Designing a minibinder for a bacterial carrier domain

This site poses a problem of mixed chemistry. Leucine, valine and aromatic side chains lie exposed on the target's helices, close to a serine and to loops bearing negatively charged aspartates. A binder has to cover the greasy surface while accommodating polar groups that would otherwise be in water.

The target is a bacterial carrier domain-containing protein, shown here as what may be a single domain: MTTEQLETEILSAFREVLRKPDLTADDDFFSVGGDSLLAVEVSYTISESLGQEVDPLIVYVNPTATSCASAVAEATTGDQDGRDPHAR

The starting design is a 90-residue minibinder that meets it with helices 2 and 3: SKVLDLAKNAFPIFKKIIKEFKKRVKKIDNKALKKAFKRLKKEFEDFEEILNKVKNGESDDMEELYENYLRVYFAVKLFEEFLEQVEAAQ

Every verdict on binding comes from a prediction of the interface, so structures and outcomes alike are computed, not measured. Each step compares a variant with the parent sequence, meaning the best design so far, and only an improvement replaces that parent.

Step 1. Is the F82N variant predicted to outperform the parent sequence at binding? Result: No, they perform about alike. Binder Phe82, on helix 3, rests against target Tyr60 and Val61, and the smaller, polar asparagine still reaches both, which may be why it is tolerated. Elsewhere, the salt bridge from binder Lys35 to target Asp28 disappears. The parent keeps Phe82.

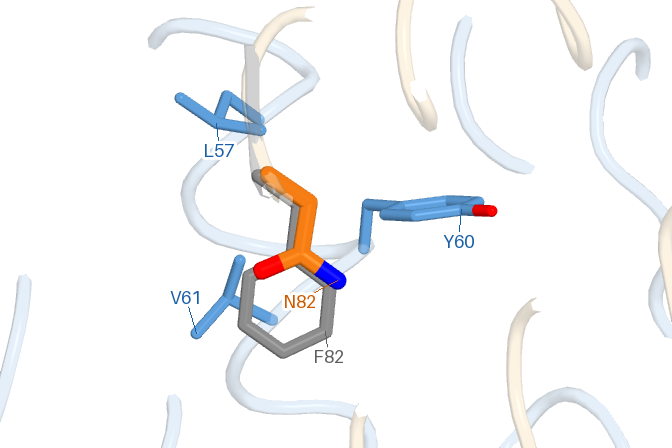
F82N, with the old side chain in gray, the new one in orange, and target Leu57, Tyr60 and Val61 in blue. The close-ups each come from a single predicted structure, whose polar contacts are dashed; the description keeps to bonds found in a majority of the models.

Step 2. Does predicted binding rise after R71L? Result: No, it falls sharply. Binder Arg71, on helix 3, lies against target Asp35 and Leu37 and forms a salt bridge with the aspartate. Leucine touches both, along with target Ser36, but cannot pair with the charge. Binder Lys35, Phe74 and Leu78 also lose their respective contacts with target Asp28, Val40 and Pro56, so the cost may reflect a wider disturbance of the fit. The mutation is dropped.

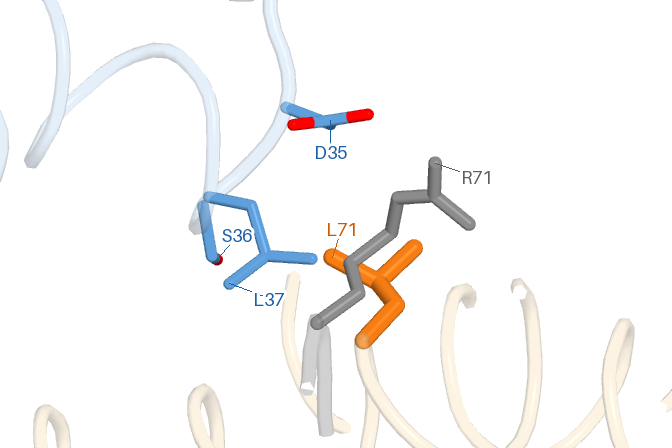
R71L beside target Asp35, Ser36 and Leu37.

Step 3. Do F79L and E81I together weaken predicted binding? Result: Yes, greatly. On binder helix 3, Phe79 contacts target Tyr60, while Glu81 touches target Leu57 and sits near the like charge of Asp55. The mutations replace an aromatic ring and an acid with aliphatic side chains. The variant cannot be placed reliably on the target, so its contacts are unknown, and neither mutation can be blamed alone. Both are discarded.

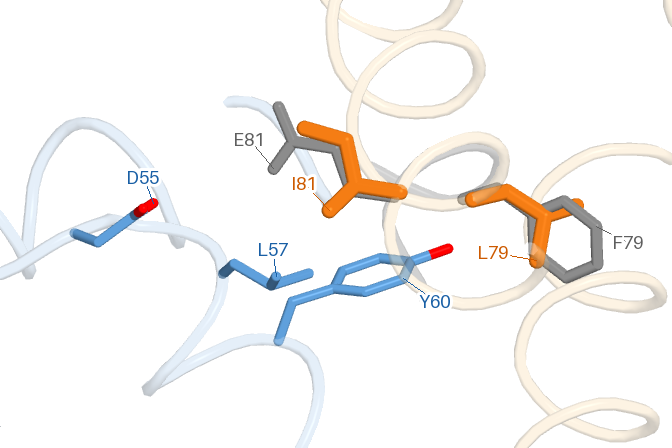
F79L and E81I laid onto the parent's pose, with target Asp55, Leu57 and Tyr60.

Step 4. Does E43L do anything to predicted binding at all? Result: Yes, it weakens it severely. Binder Glu43, on helix 2, hydrogen-bonds to the backbone and side chain of target Ser36. Leucine's side chain cannot accept hydrogen bonds, and the variant has no dependable modelled position. This suggests that the glutamate helps to locate the binder on the site. Glu43 stays.

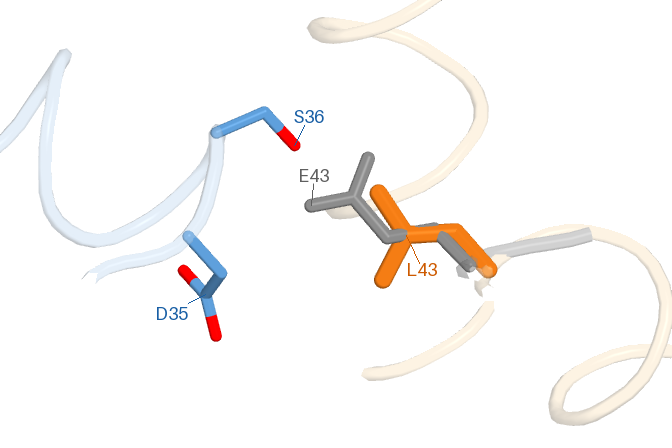
E43L beside target Asp35 and Ser36.

Step 5. Is the L78E variant expected to bind better than the parent sequence? Result: No, it underperforms by a wide margin. Binder Leu78, on helix 3, nestles against target Pro56, Leu57 and Tyr60. The variant's placement is uncertain, but a likely explanation is the cost of stripping water from a carboxylate to set it on a largely nonpolar patch. The parent keeps Leu78.

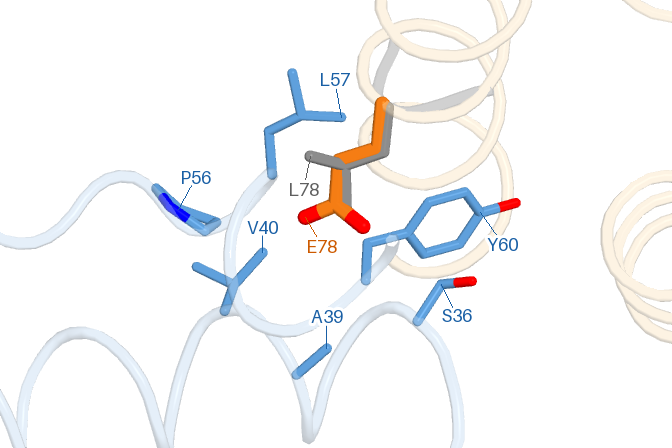
L78E laid onto the parent's pose, with target Ser36, Ala39, Val40, Pro56, Leu57 and Tyr60.

Step 6. Does computed binding rise after E81R? Result: Yes, it rises a great deal. Binder Glu81 holds a negative charge near target Asp55. Arginine forms a salt bridge with that aspartate and preserves the contact with target Leu57. The gain probably comes from turning repulsion into attraction with a side chain whose long hydrocarbon stem can still lie against the leucine. E81R enters the parent sequence.

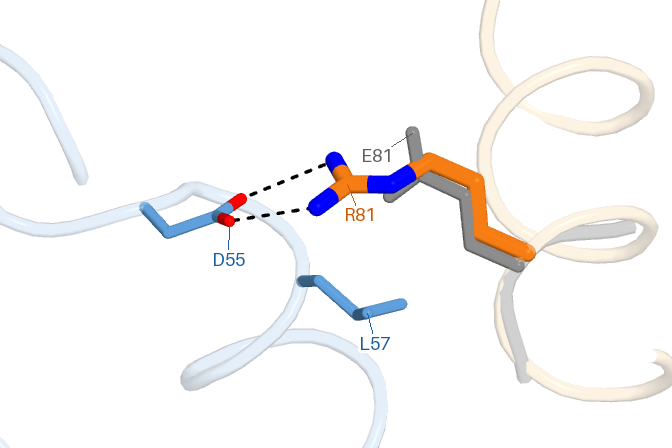
E81R beside target Asp55 and Leu57.

Step 7. Do A36V and F82S together weaken modelled binding? Result: Yes, by a lot. On binder helix 2, Val36 touches target Tyr60 as alanine does. On helix 3, Ser82 only grazes target Leu57, Tyr60 and Val61, giving up phenylalanine's packing on the last two. A new hydrogen bond from binder Arg39 to the backbone of target Tyr60 does not make up the loss. Either mutation could be responsible, and neither is kept.

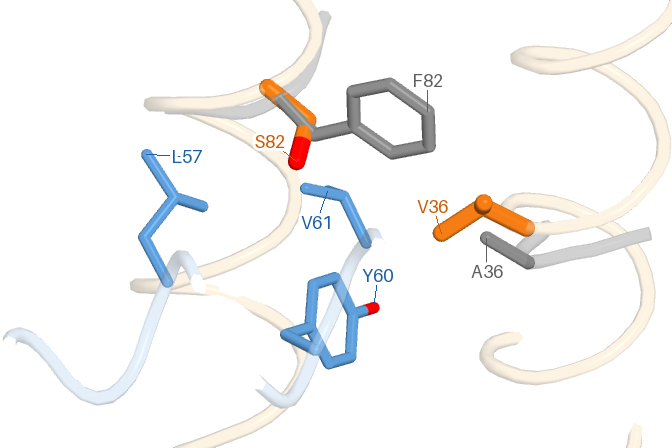
A36V and F82S beside target Leu57, Tyr60 and Val61.

Step 8. Does E67L have any effect on predicted binding? Result: Not really, it is neutral. Binder Glu67, on helix 3, only brushes target Leu37, and leucine does no more. A greasier side chain seems to earn nothing when it makes so little contact. The parent sequence is unchanged.

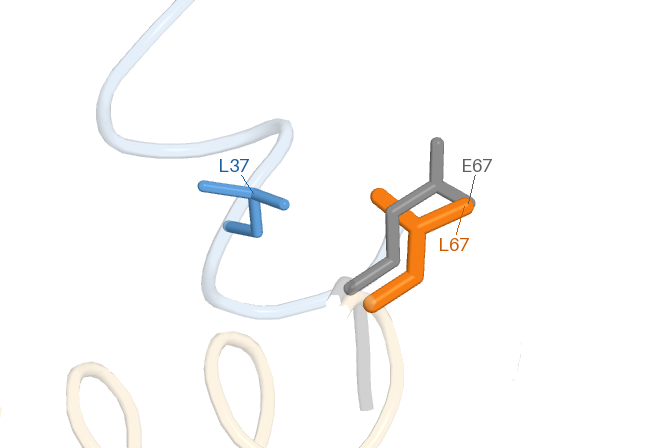
E67L beside target Leu37.

Step 9. Does the F82V variant outperform the parent sequence in predicted binding? Result: No, it does far worse. Binder Val82 keeps the contact with target Tyr60 but, unlike phenylalanine, misses Val61, and binder Ala36 loses its contact with Tyr60. The asparagine tolerated in step 1 reaches both target residues, so coverage may matter more here than hydrophobicity, although the two steps have different parents. Phe82 stays.

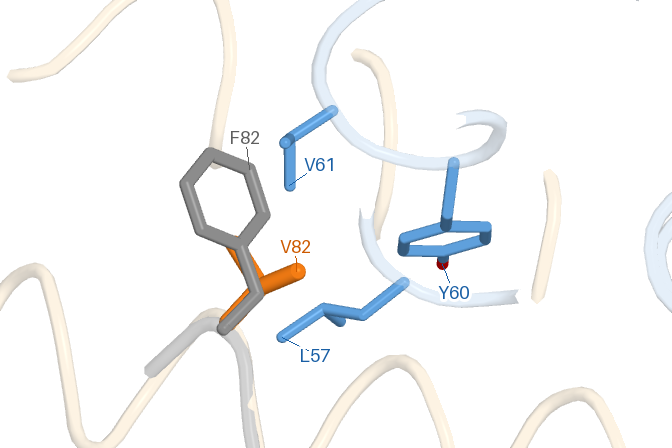
F82V beside target Leu57, Tyr60 and Val61.

Step 10. Is binding expected to rise after E43H? Result: No, it falls steeply. Binder His43 leans on target Asp35 and lacks glutamate's hydrogen bonds to target Ser36. A new contact between binder Phe74 and that serine does not compensate. With leucine and histidine both faring poorly, the position appears to need glutamate's particular hydrogen bonding, beyond mere polarity. The mutation is dropped.

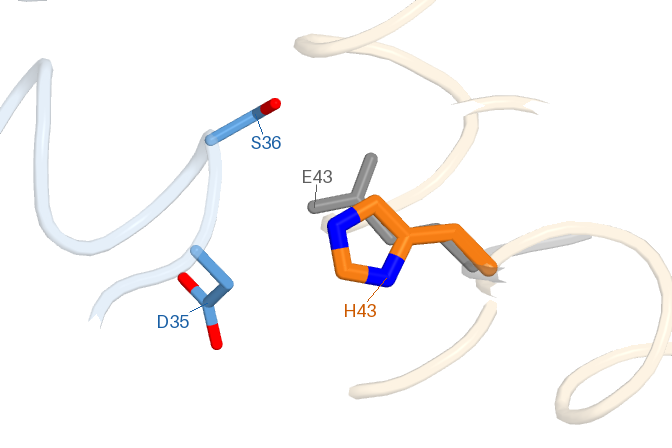
E43H beside target Asp35 and Ser36.

Step 11. Does A36V alone weaken predicted binding? Result: Yes, severely. Binder Ala36 sits against target Tyr60, and the valine variant yields no trustworthy arrangement of the complex. A branched side chain may be too bulky for this close approach, even though it can touch the tyrosine in step 7. This mutation could account for the loss in that step, which leaves the effect of F82S unresolved. Ala36 stays.

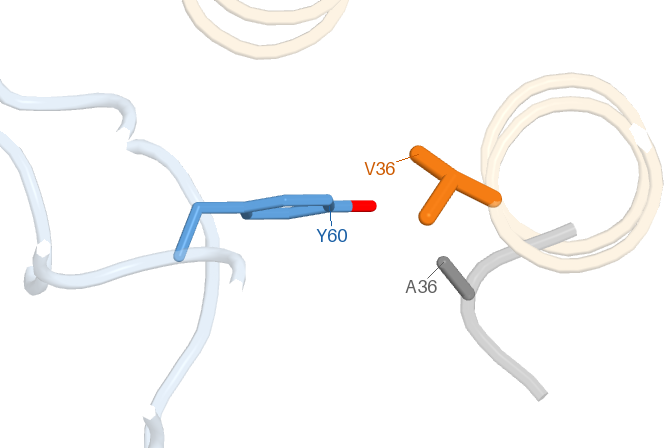
A36V beside target Tyr60.

Step 12. Do A75Y and F82K together do anything to computed binding? Result: Yes, they weaken it greatly. Binder Ala75, on helix 3, lightly touches target Ser36 and Tyr60, while binder Phe82 covers Tyr60 and Val61. Tyrosine may crowd the interface, and lysine brings a charge to a nonpolar surface. Without a reliable structure or either mutation alone, these explanations cannot be separated. Neither mutation is kept.

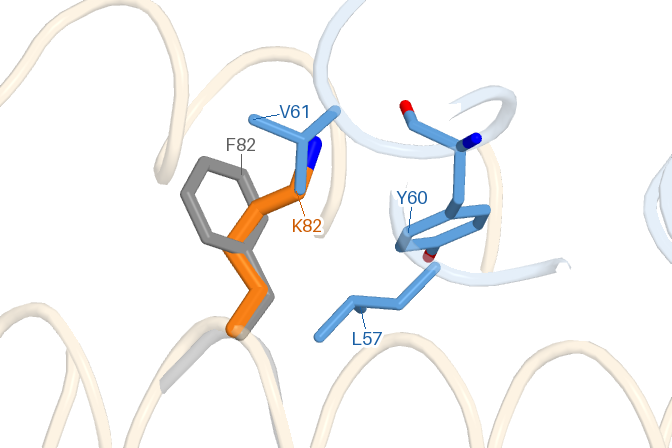
F82K laid onto the parent's pose, with target Leu57, Tyr60 and Val61.

Step 13. Is the L70K variant predicted to bind better than the parent sequence? Result: No, they perform much alike. Binder Leu70, on helix 3, contacts target Leu37, and so does lysine. Its methylene chain plausibly stands in for leucine while the charged tip remains in water. The parent keeps Leu70.

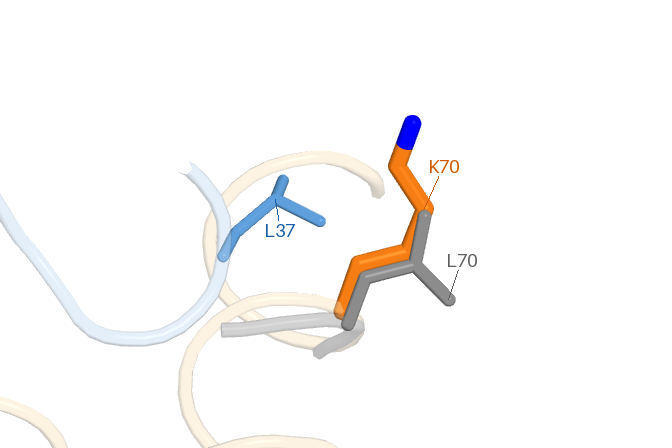
L70K beside target Leu37.

Step 14. Does modelled binding rise after L78W? Result: No, it falls a long way. Binder Trp78 retains leucine's contacts with target Pro56 and Tyr60 and adds Val40, but loses Leu57. Being hydrophobic is evidently not enough here, and the large, rigid ring may fit poorly between the helices. The mutation is discarded.

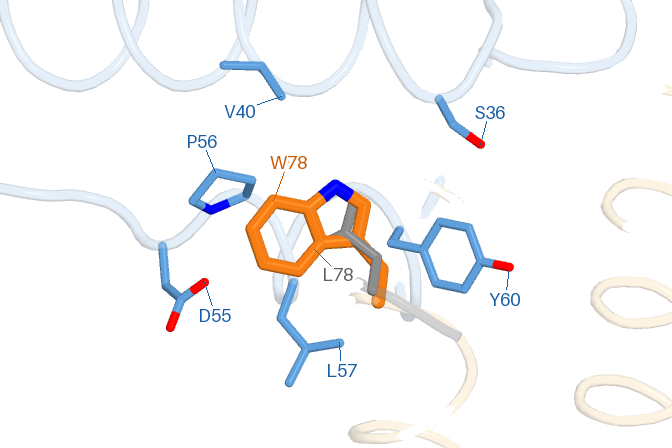
L78W beside target Ser36, Val40, Asp55, Pro56, Leu57 and Tyr60.

Step 15. Does L78M weaken predicted binding? Result: No, it looks unaffected. Binder Met78 touches target Ser36, Val40, Pro56 and Tyr60. Like tryptophan, it gives up target Leu57, so that lost contact alone cannot explain step 14. Taken with the glutamate variant, these results suggest a need for a nonpolar side chain of moderate size that can adapt to the surface. With no gain, Leu78 stays.

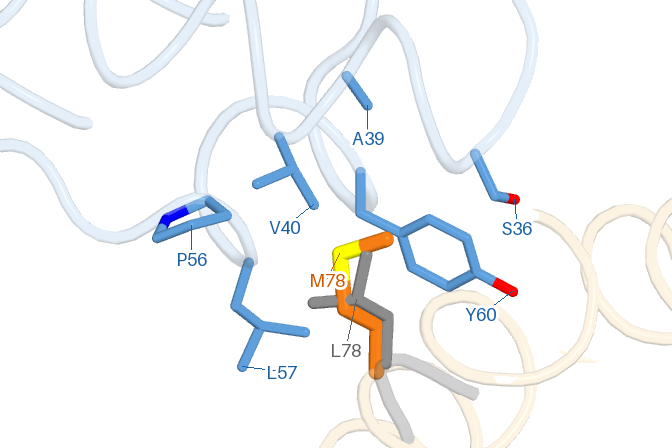
L78M beside target Ser36, Ala39, Val40, Pro56, Leu57 and Tyr60.

Step 16. Does R71I change predicted binding at all? Result: Yes, it strengthens it. In the current parent, binder Arg71 touches target Asp35 and pairs with its charge. Isoleucine gives up the salt bridge but lies against both Asp35 and target Leu37. Leucine also reaches both in step 2, yet fares far worse. Isoleucine's different branching or the presence of binder Arg81 may matter, but the contacts at this position do not explain the difference. R71I joins E81R in the parent sequence.

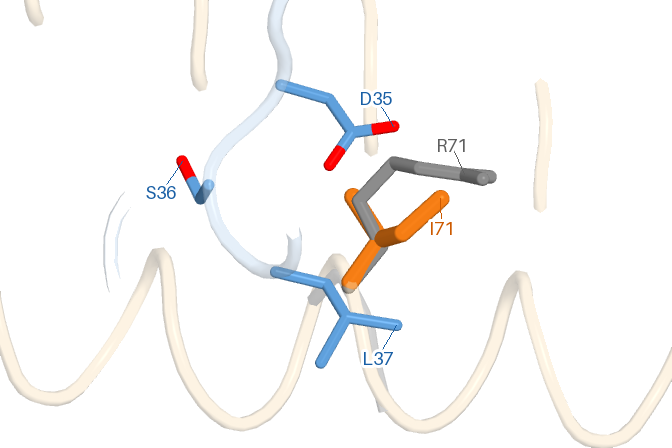
R71I beside target Asp35, Ser36 and Leu37.

Step 17. Is the variant with E67R and A75G predicted to outperform the parent sequence at binding? Result: Yes, it outperforms it. Where binder Glu67 only skims target Leu37, Arg67 packs against it and forms a salt bridge with target Asp35, restoring a positive partner for that aspartate. Binder Gly75, like alanine, scarcely meets target Ser36 and Tyr60. The new contacts belong to arginine, but the mutations come together, so neither can claim the gain. Both are carried forward.

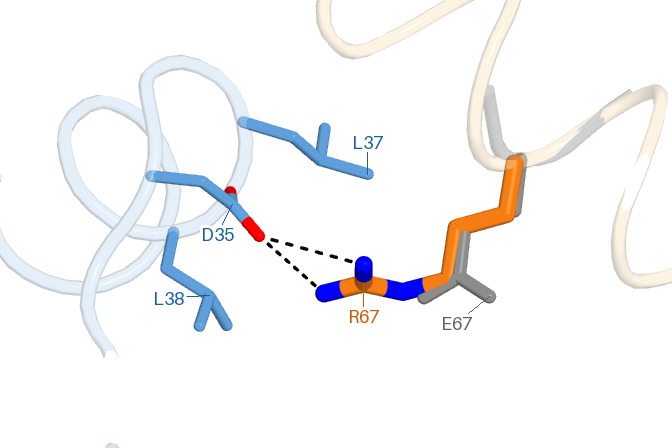
E67R beside target Asp35, Leu37 and Leu38.

Step 18. Does predicted binding rise after R39V? Result: No, it stays about flat. Binder Arg39, on helix 2, lies against target Phe30, and valine keeps that contact, while binder Phe74 gains one with target Ser36. The position seems to supply nonpolar surface with little need for a charge. The parent keeps Arg39.

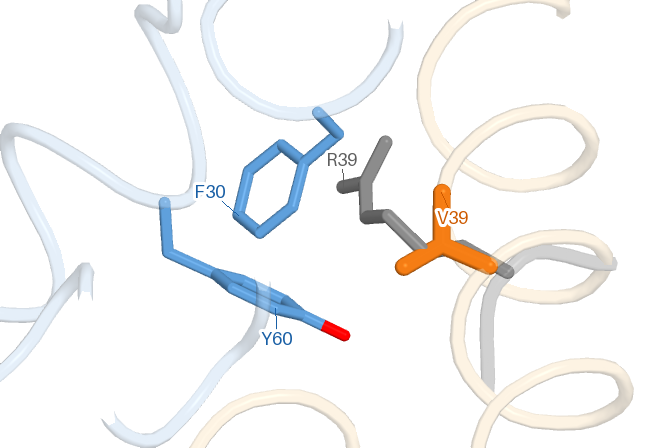
R39V beside target Phe30 and Tyr60.

The best design overall comes from step 17, carries E67R, R71I, A75G and E81R, and is predicted to bind far better than the start, with a confidently modelled interface: SKVLDLAKNAFPIFKKIIKEFKKRVKKIDNKALKKAFKRLKKEFEDFEEILNKVKNGESDDMEELYRNYLIVYFGVKLFERFLEQVEAAQ

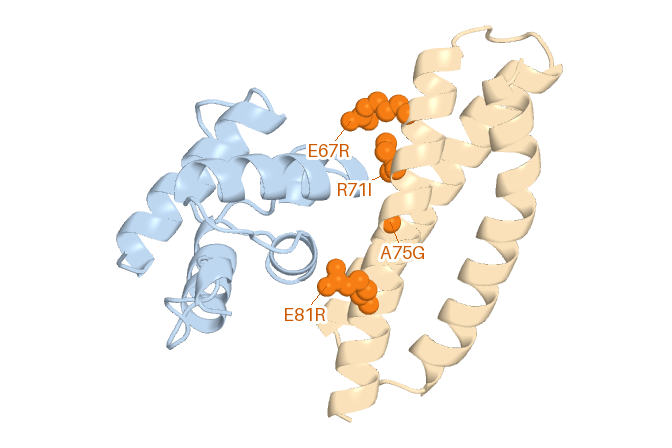
The whole final complex, with the target in pale blue, the binder in pale orange and the side chains that differ from the start as orange spheres.

Against this target, the predictions favor a nonpolar face on binder helix 3. Binder Leu70, Ile71 and Phe74 gather around target Leu37, while binder Leu78, Phe79 and Phe82 cover the patch formed by target Pro56, Leu57, Tyr60 and Val61. Binder position 78 suits leucine or methionine, and position 82 appears to need a side chain that reaches both the tyrosine and the valine. On helix 2, the predictions favor the small Ala36 against target Tyr60 and the hydrogen bonds from Glu43 to target Ser36.

Around this core, they favor positive partners for the target's aspartates. The clearest case is binder Arg81 with target Asp55. Binder Arg67 pairs with target Asp35, though it is assessed only alongside Gly75, and binder Lys35 pairs with target Asp28, though that bridge is lost without apparent cost in step 1. Binder positions 39 and 70 tolerate valine and lysine, respectively. The choices to avoid in the binder, as predicted, are an acid at 78 or 81, tryptophan at 78, valine at 36 or 82, and any replacement at 43 that gives up its hydrogen bonds. At position 71, leucine should not be assumed to stand in for isoleucine.